# A nanobody against a Sphingomonas DUF6894 family protein

The covered surface of the target, a DUF6894 family protein from Sphingomonas, combines an acidic helix face, neighbouring strands and a loop bearing a phenylalanine. All structures and binding effects here are computed, and none is measured.

Target sequence: MERPPADVFFDAMPRFYIHLENGEGVLEDEVGRDCADEQAARKEAVCAGADIIADELKGGFSSVTVTLVIEDQDHVRLMQVPMTASIT

Starting nanobody: EVQLVESGGGLVQAGGSLRLSCAASGFTLDFYRMTWYRQAPGKEREWVAAISFTGSTLYADSVKGRFTISRDNSKNTVYLQMNSLKPEDTAVYYCNVRKYTGFGGFDEYWGQGTQVTVSS

The predicted pose of the binder on its target:
């Protein structure tokens, strides 16, 4: 039998922090989330931004901008993900 | 713990003004949509005004030009300036916030309300 014990080959996923920016300041993500890589963290940020935008549009606003800021586990800023939706 | 506390309600003659306050604790209000609702006796709660986390404002048609929503982030407080008050503005006014919780979810919080009575 060739399957090794799981604890020998277990890899921990990196942790990322996804903050919300409103132009005046930043709401920090104190918890973070484990993602396979930066691209996966970006997808998580896009999902969160989409949820927030949808709620704002449902709330009656016709132009919404959300900016997500992604940091790695050392809190090094990796990218900024601005998202905008509008209804004309 | 998230709390919203409204104040500034009272009795006022038609044509008068009041300023309502909603003091927030347990969160930083400038990152969330803050909304004023009102409920008159025997009626459903109705939306009045909102301020987005970017500072954009939106008003119900019945209050446009008379009411102004604003916020003071240093006091963590949202205001509703009500001018040219009418008897039909008589209601309990409620402050509301929706906080994103992740995965498509939002938690919703309400204050206890403050009574506004406009006499003719």
């Amino acid at each position: 039998m060739e399957r090794p014990p799981a604890d020998v080959f277990f890899d921990a996923m990196p942790r990322f922090y996804i903050h919300l920016e409103n132009g005046e300041g930043v709401l920090e993500d104190e918890v973070g989330r484990d993602c396979a890589d930066e691209q996966a963290a970006r997808k998580e940020a896009v999902c969160a931004g989409a949820d927030i935008i949808a709620d704002e549009l449902k709330g009656g606003f016709s132009s919404v901008t959300v900016t997500l800021v992604i940091e790695d586990q050392d809190h090094v800023r990796l990218m900024q993900v601005p998202m905008t939706a509008s209804i004309t | 713990e998230v709390q919203l506390v409204e104040s500034g309600g009272g009795l006022v003659q038609a044509g008068g003004s009041l300023r309502l306050s909603c003091a927030a604790s347990g969160f930083t209000l400038d990152f969330y949509r803050m909304t004023w609702y009102r409920q008159a006796p025997g009626k459903e709660r109705e939306w009045v005004a909102a301020i987005s986390f970017t500072g954009s404002t939106l008003y119900a048609d019945s209050v446009k030009g008379r009411f102004t929503i604003s916020r003071d982030n240093s006091k963590n407080t949202v205001y509703l300036q009500m001018n040219s008050l009418k008897p039909e503005d008589t209601a309990v006014y409620y402050c509301n916030v929706r906080k994103y919780t992740g995965f498509g979810g939002f938690d919703e919080y309400w204050g206890q309300g403050t009574q506004v009575t406009v006499s003719s």

Numbering is sequential along each chain, rather than by an antibody scheme. Each step mutates the incumbent, the best binder so far.

## CDR2, CDR3 and the target's helix and loop

If the CDR2 mutation p.Thr57Leu is tested, it should come out ahead of the starting binder. Both side chains only graze target Phe61, so local contacts do not explain the gain. Elsewhere, binder Arg71 gains a salt bridge to target Glu24, and binder Tyr100 exchanges its hydrogen bond to target Asp51 for one to Asp55. Leu57 is carried forward.

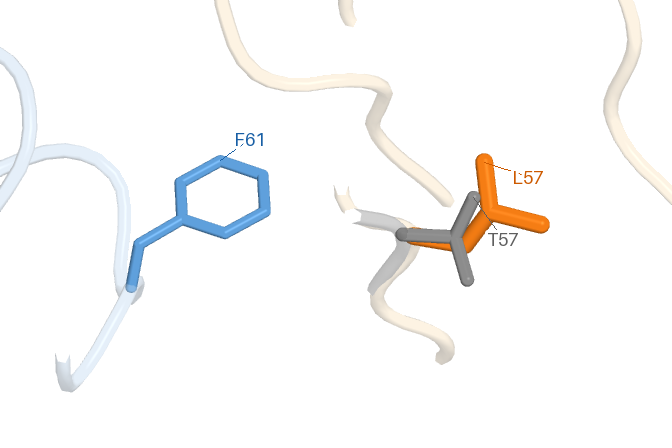
The p.Thr57Leu site beside target Phe61, with the old side chain gray, the new one orange and target residues blue. In every panel, a dashed line is a polar contact in that particular model; only those that persist from model to model count as bonds in the text.

Predicted affinity after p.Ser52Thr in CDR2 and p.Tyr100Arg in CDR3 stands far below the incumbent's. Thr52 adds packing on target Glu56, but Arg100 touches only target Ile52, losing tyrosine's hydrogen bonds to Asp55 and Glu56. Nearby acids evidently do not guarantee a salt bridge, although neither mutation is isolated.

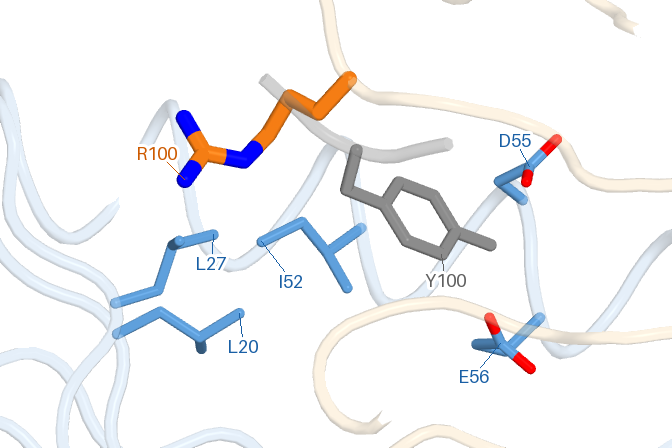
The p.Tyr100Arg site with target Ile52, Asp55 and Glu56.

Consider p.Ser56Asn in CDR2, which leaves predicted binding essentially unchanged. One small polar residue replaces another against target Phe61, and the incumbent stays.

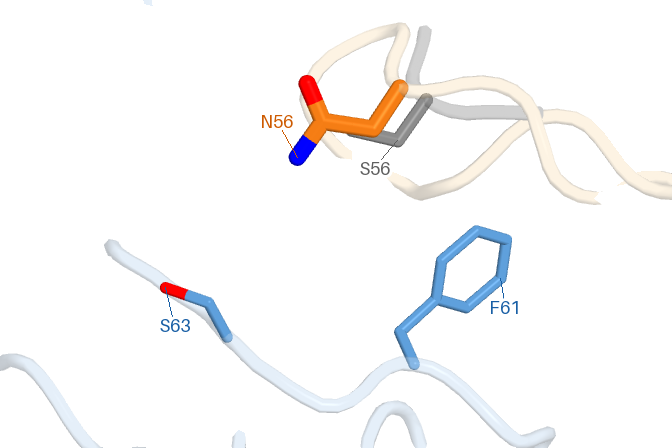
The p.Ser56Asn site with target Phe61 and Ser63.

With p.Leu58Pro in CDR2 and p.Arg98Val in CDR3, the binder is expected to bind less tightly. Pro58 keeps target Phe61 but loses Gly60, while uncharged Val98 forfeits the salt bridge to target Asp55. The pose shifts, moving binder Phe31 off its usual strand contacts. Either mutation could be responsible.

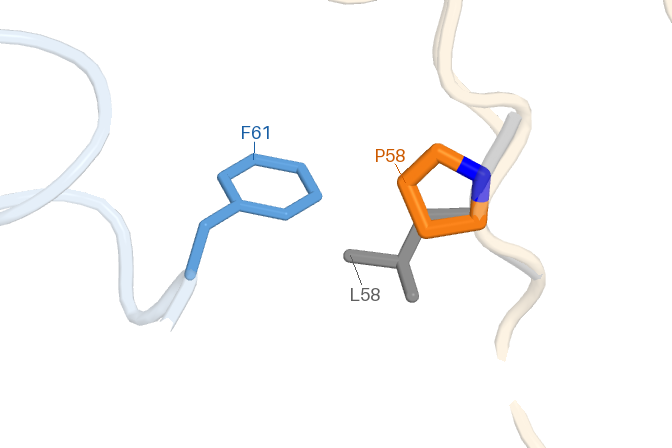
The p.Leu58Pro site beside target Phe61, with the old binder laid onto the new pose.

Calculation indicates that p.Phe53Leu with p.Ser56Ile, both in CDR2, leaves binding about the same. Leu53 gives up packing on target Asn22, Ile52 and Val66 but retains the backbone hydrogen bonds to Asn22 and Glu56, suggesting that the ring is dispensable. Ile56 rests on target Phe61 as serine does. Neither is retained at this step.

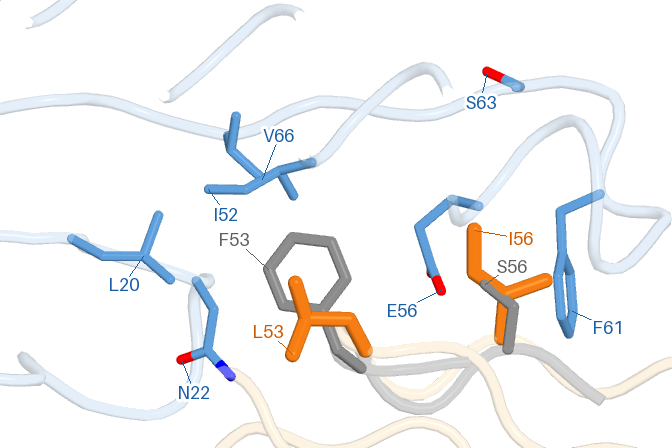
The p.Phe53Leu and p.Ser56Ile sites with target Asn22, Ile52, Glu56, Phe61 and Val66.

## CDR1, CDR2 and the target's strands

If p.Asp30Ser in CDR1 and p.Phe53Leu are made together, binding is likely to be better. Asp30 has no steady contact in the incumbent, whereas Ser30 packs on target Glu24 and hydrogen-bonds through its backbone to Asn22. Leu53 again packs less widely than phenylalanine, and framework Asn73 gains a hydrogen bond to target Glu24. Removing a negative charge near that glutamate plausibly helps, though serine is not tested alone. Both mutations are carried forward.

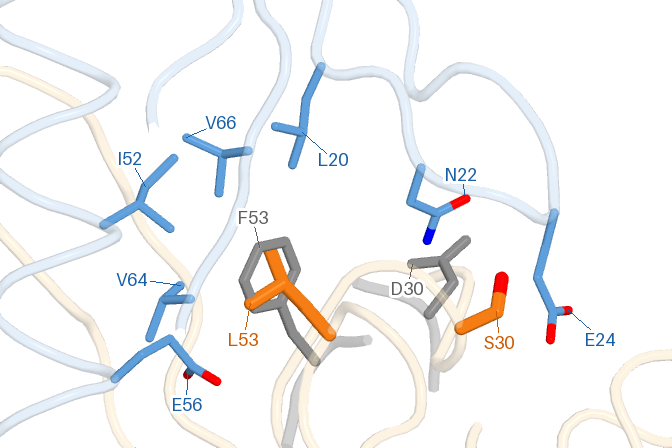
The p.Phe53Leu and p.Asp30Ser sites with target Asn22, Glu24, Ile52 and Glu56.

If p.Leu53Val and p.Ser56Leu are tested, they should come out level with the incumbent. Val53 adds packing on target Ile52 and a backbone hydrogen bond to Glu56, and Leu56 reaches target Ser63, but binder Arg98 loses its packing on target Asp55. The extra contacts bring no net benefit, and the pair is set aside.

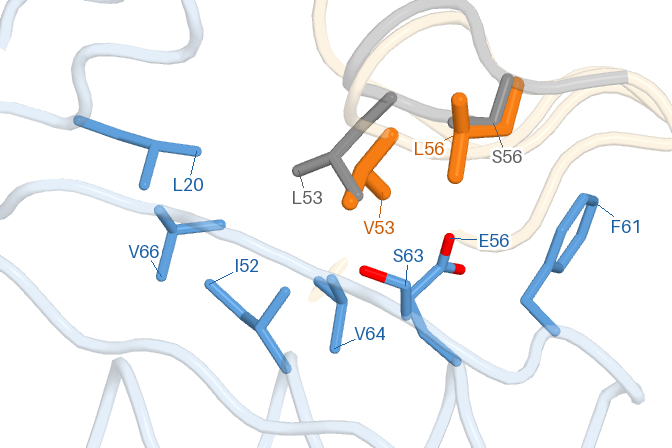
The p.Leu53Val and p.Ser56Leu sites with target Ile52, Glu56, Phe61 and Ser63.

Computed affinity after p.Leu57Val stands about level with the incumbent's. Valine also just brushes target Phe61, so either aliphatic residue seems to serve. Leu57 stays.

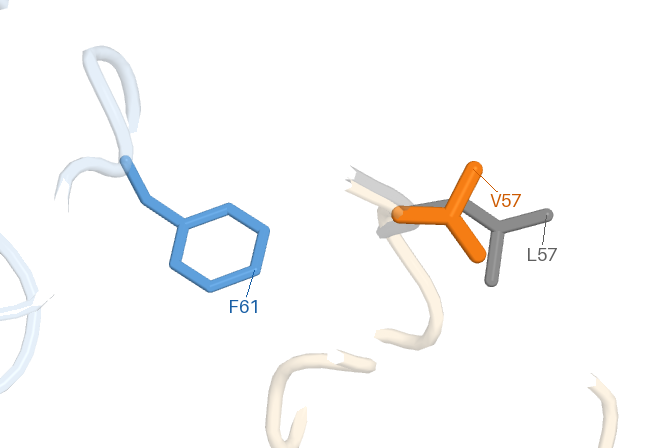
The p.Leu57Val site beside target Phe61.

## CDR3, CDR2 and the acidic helix

Take p.Tyr100Met, which hurts predicted binding. In this incumbent, tyrosine lies across target Ala48, Asp51 and Ile52 and hydrogen-bonds to Asp51. Methionine keeps only Ile52, although binder Phe103 picks up target Ala48. This partly apolar, partly acidic patch appears to suit a ring tipped with a hydroxyl.

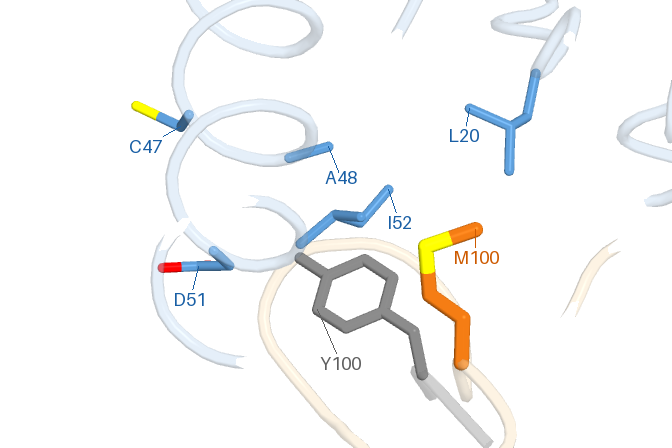
The p.Tyr100Met site with target Ala48, Asp51 and Ile52.

With p.Ile51Asn in CDR2 and p.Arg98Gly, the binder is expected to bind far less tightly. Asn51 loses a marginal contact with target Phe61, and Gly98 loses both packing and salt bridge at target Asp55. The pose shifts, as it does in the step with Val98. This implicates arginine as an anchor, though a polar residue at position 51 may also disturb the nanobody itself.

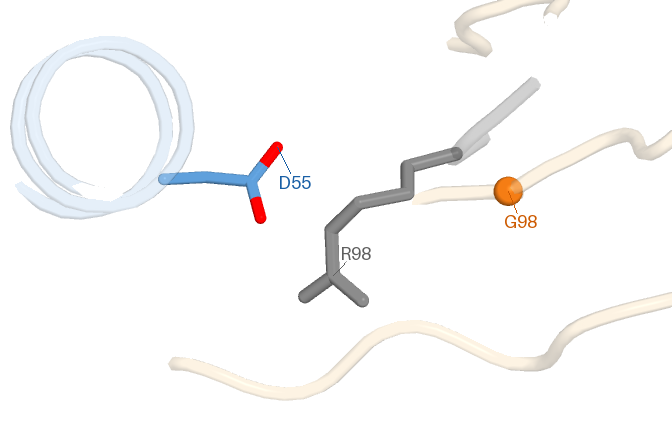
The p.Arg98Gly site beside target Asp55.

By computation, p.Arg98Lys diminishes binding. Lysine preserves the salt bridge to target Asp55 but not the packing. Charge alone therefore seems insufficient, perhaps because arginine's flat guanidinium group fits the site more closely.

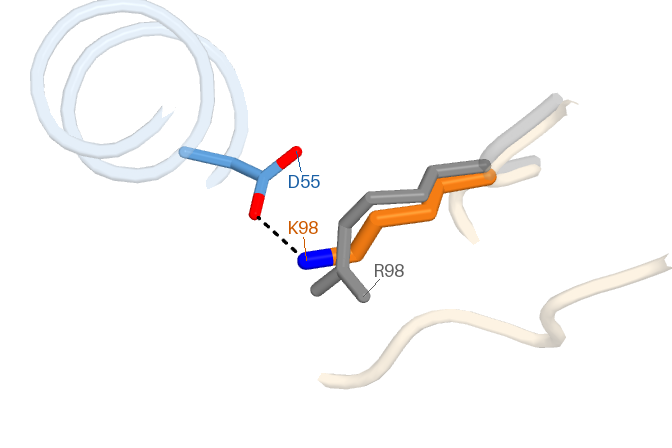
The p.Arg98Lys site beside target Asp55.

If p.Leu57Thr and the CDR3 mutation p.Phe106Tyr are made, binding is likely to be much poorer. Phe106 packs on target Asp51 and Asp55, while Tyr106 holds no steady contact, and binder Tyr100 loses its hydrogen bond to target Asp51. The added hydroxyl may fit badly. However, Thr57, still grazing target Phe61, reverses an earlier gain and may share the cost.

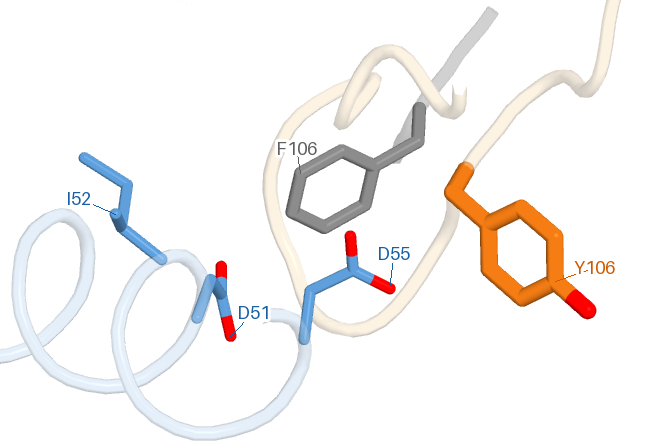
The p.Phe106Tyr site with target Asp51, Ile52 and Asp55.

## Where the strands meet the helix

If p.Ile51Val and p.Leu53Lys are tested, they should come out behind the incumbent. Val51 remains at the margin of target Phe61. Lys53 forms a salt bridge with target Glu56 but loses leucine's packing there and the backbone hydrogen bond to Asn22. Binder Arg71 also loses its salt bridge to target Glu24. The new ion pair apparently cannot repay the combined changes.

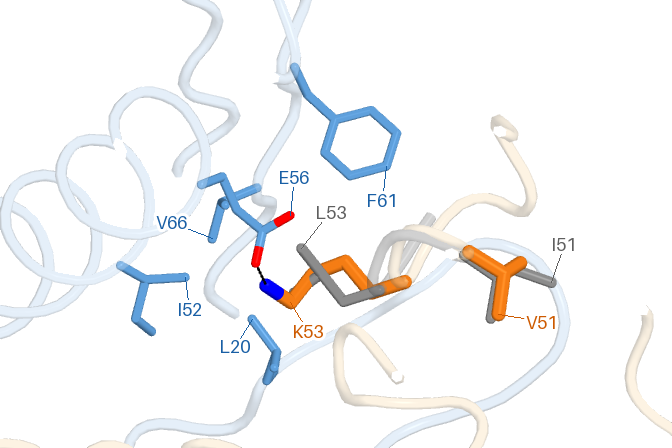
The p.Leu53Lys and p.Ile51Val sites with target Ile52, Glu56, Phe61 and Val66.

Predicted affinity after p.Tyr32Leu in CDR1 and p.Leu53Gln falls far below the incumbent's. Leu32 loses tyrosine's packing on target Leu27. Gln53 makes backbone hydrogen bonds to target Asn22 and Glu56 but no longer packs on the glutamate. Both mutations remove packing, and their shares of the loss cannot be separated.

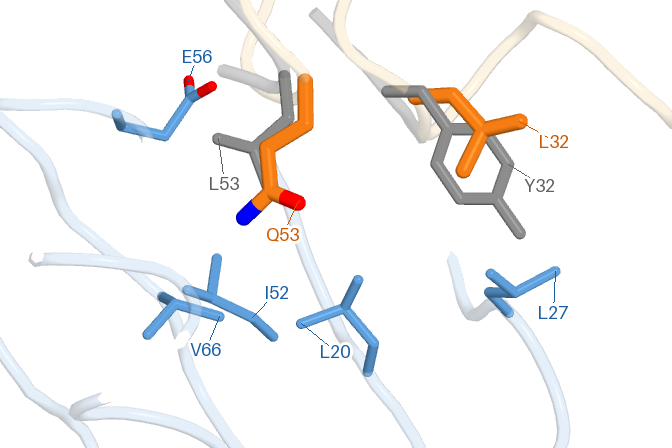
The p.Leu53Gln and p.Tyr32Leu sites with target Leu27, Ile52 and Glu56.

Now consider p.Phe31Pro in CDR1, which sharply weakens predicted binding. Phenylalanine spans target Asn22, Gly25, Val26 and Leu27, whereas proline keeps only Asn22 and Leu27. Binder Ser30 and Asn73 also lose their hydrogen bonds to the target. Proline probably covers too little of the strands and may distort the loop.

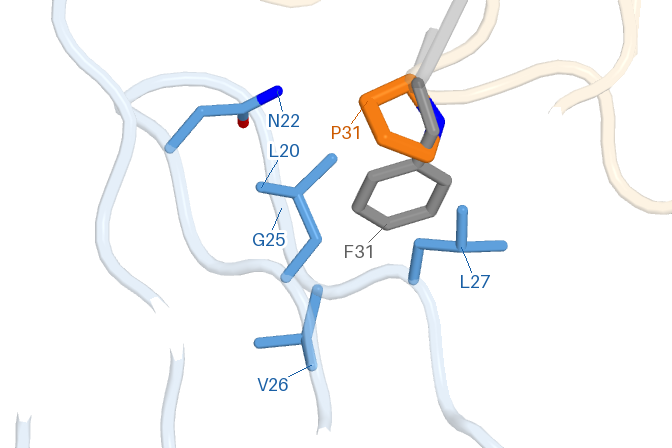
The p.Phe31Pro site with target Asn22, Gly25, Val26 and Leu27.

With p.Phe31Tyr and p.Phe106Ile, the binder is expected to bind less tightly. Tyr31 preserves the ring's contacts and adds a hydrogen bond to the backbone of target Val26. Ile106 keeps target Asp55 but loses Asp51, and binder Tyr100 and Gly104 lose their hydrogen bonds to that aspartate. The contacts point toward position 106, without isolating it.

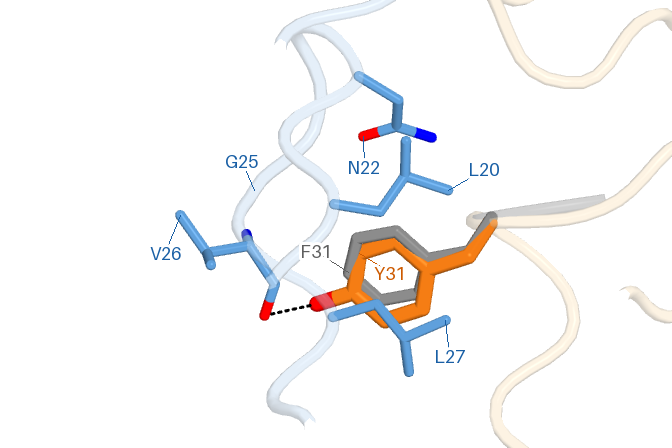
The p.Phe31Tyr site with target Asn22, Gly25, Val26 and Leu27.

The estimate for p.Phe31Leu is a large drop in binding. Leucine still packs on target Gly25, Val26 and Leu27, losing only Asn22. Hydrophobicity alone seems inadequate here. A broad, flat ring probably lies better on strands where glycine leaves the backbone exposed.

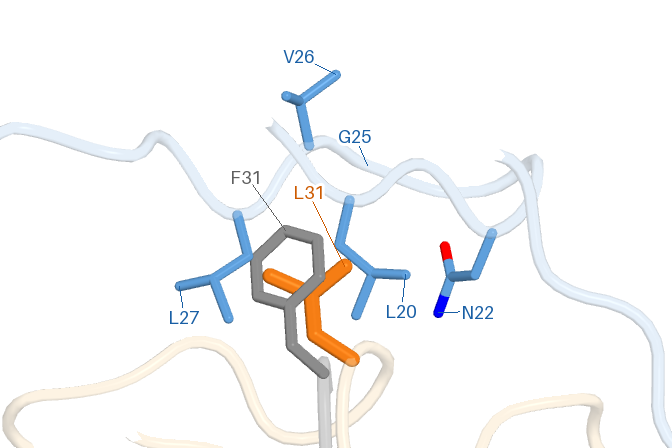
The p.Phe31Leu site with target Asn22, Gly25, Val26 and Leu27.

## The loop around target Phe61

If p.Leu58Asn in CDR2 and p.Phe103Gln in CDR3 are made, binding is likely to be better. Asn58 still packs on target Phe61 and replaces packing on Gly60 with a hydrogen bond to its backbone. Binder Arg33 gains contact with target Gly59. Gln103, like phenylalanine, scarcely reaches target Asp51. The new hydrogen bond is a plausible cause, but the mutations are tested only together, and both are carried forward.

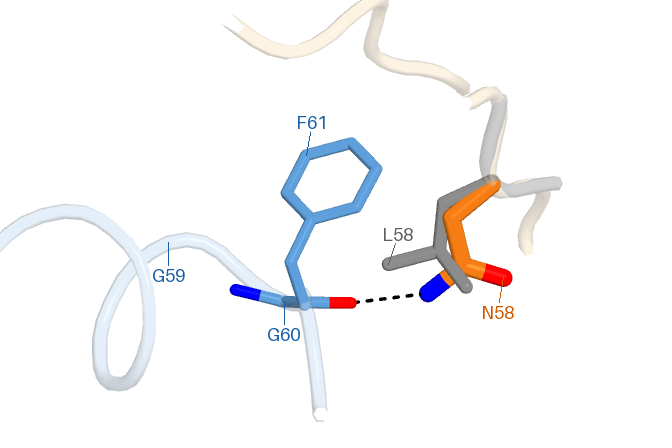
The p.Leu58Asn site with target Gly59, Gly60 and Phe61.

## The whole interface

The best design overall carries p.Asp30Ser, p.Phe53Leu, p.Thr57Leu, p.Leu58Asn and p.Phe103Gln. It is predicted to bind far better than the start, and its interface is modelled with confidence.

Final nanobody: EVQLVESGGGLVQAGGSLRLSCAASGFTLSFYRMTWYRQAPGKEREWVAAISLTGSLNYADSVKGRFTISRDNSKNTVYLQMNSLKPEDTAVYYCNVRKYTGQGGFDEYWGQGTQVTVSS

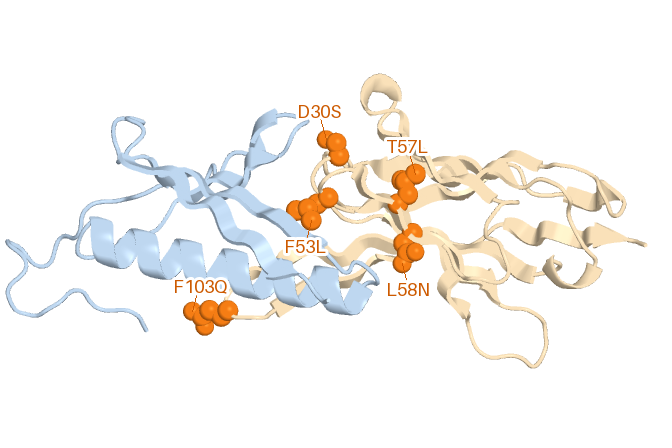
The whole final complex, with the target pale blue, the binder pale orange and side chains that differ from the start as orange spheres.

On the target's strands, the predictions favor phenylalanine at binder position 31 over leucine or proline, flanked by Ser30 and Tyr32. Along the helix, they favor Arg98 against target Asp55, and Tyr100 and Phe106 around target Asp51. Binder Arg33 pairs with target Asp55 and Glu56, but its importance is untested.

In CDR2, the favored designs have a hydrophobic residue at 53, an aliphatic one at 57 and asparagine facing the target's loop backbone at 58, while 56 appears tolerant. The predictions argue against replacing Arg98, even with lysine, and against removing the rings at 31 and 100. Less directly, they discourage changes at 32, 51 and 106, lysine or glutamine at 53, and trading packing for positive charge merely because the target is acidic.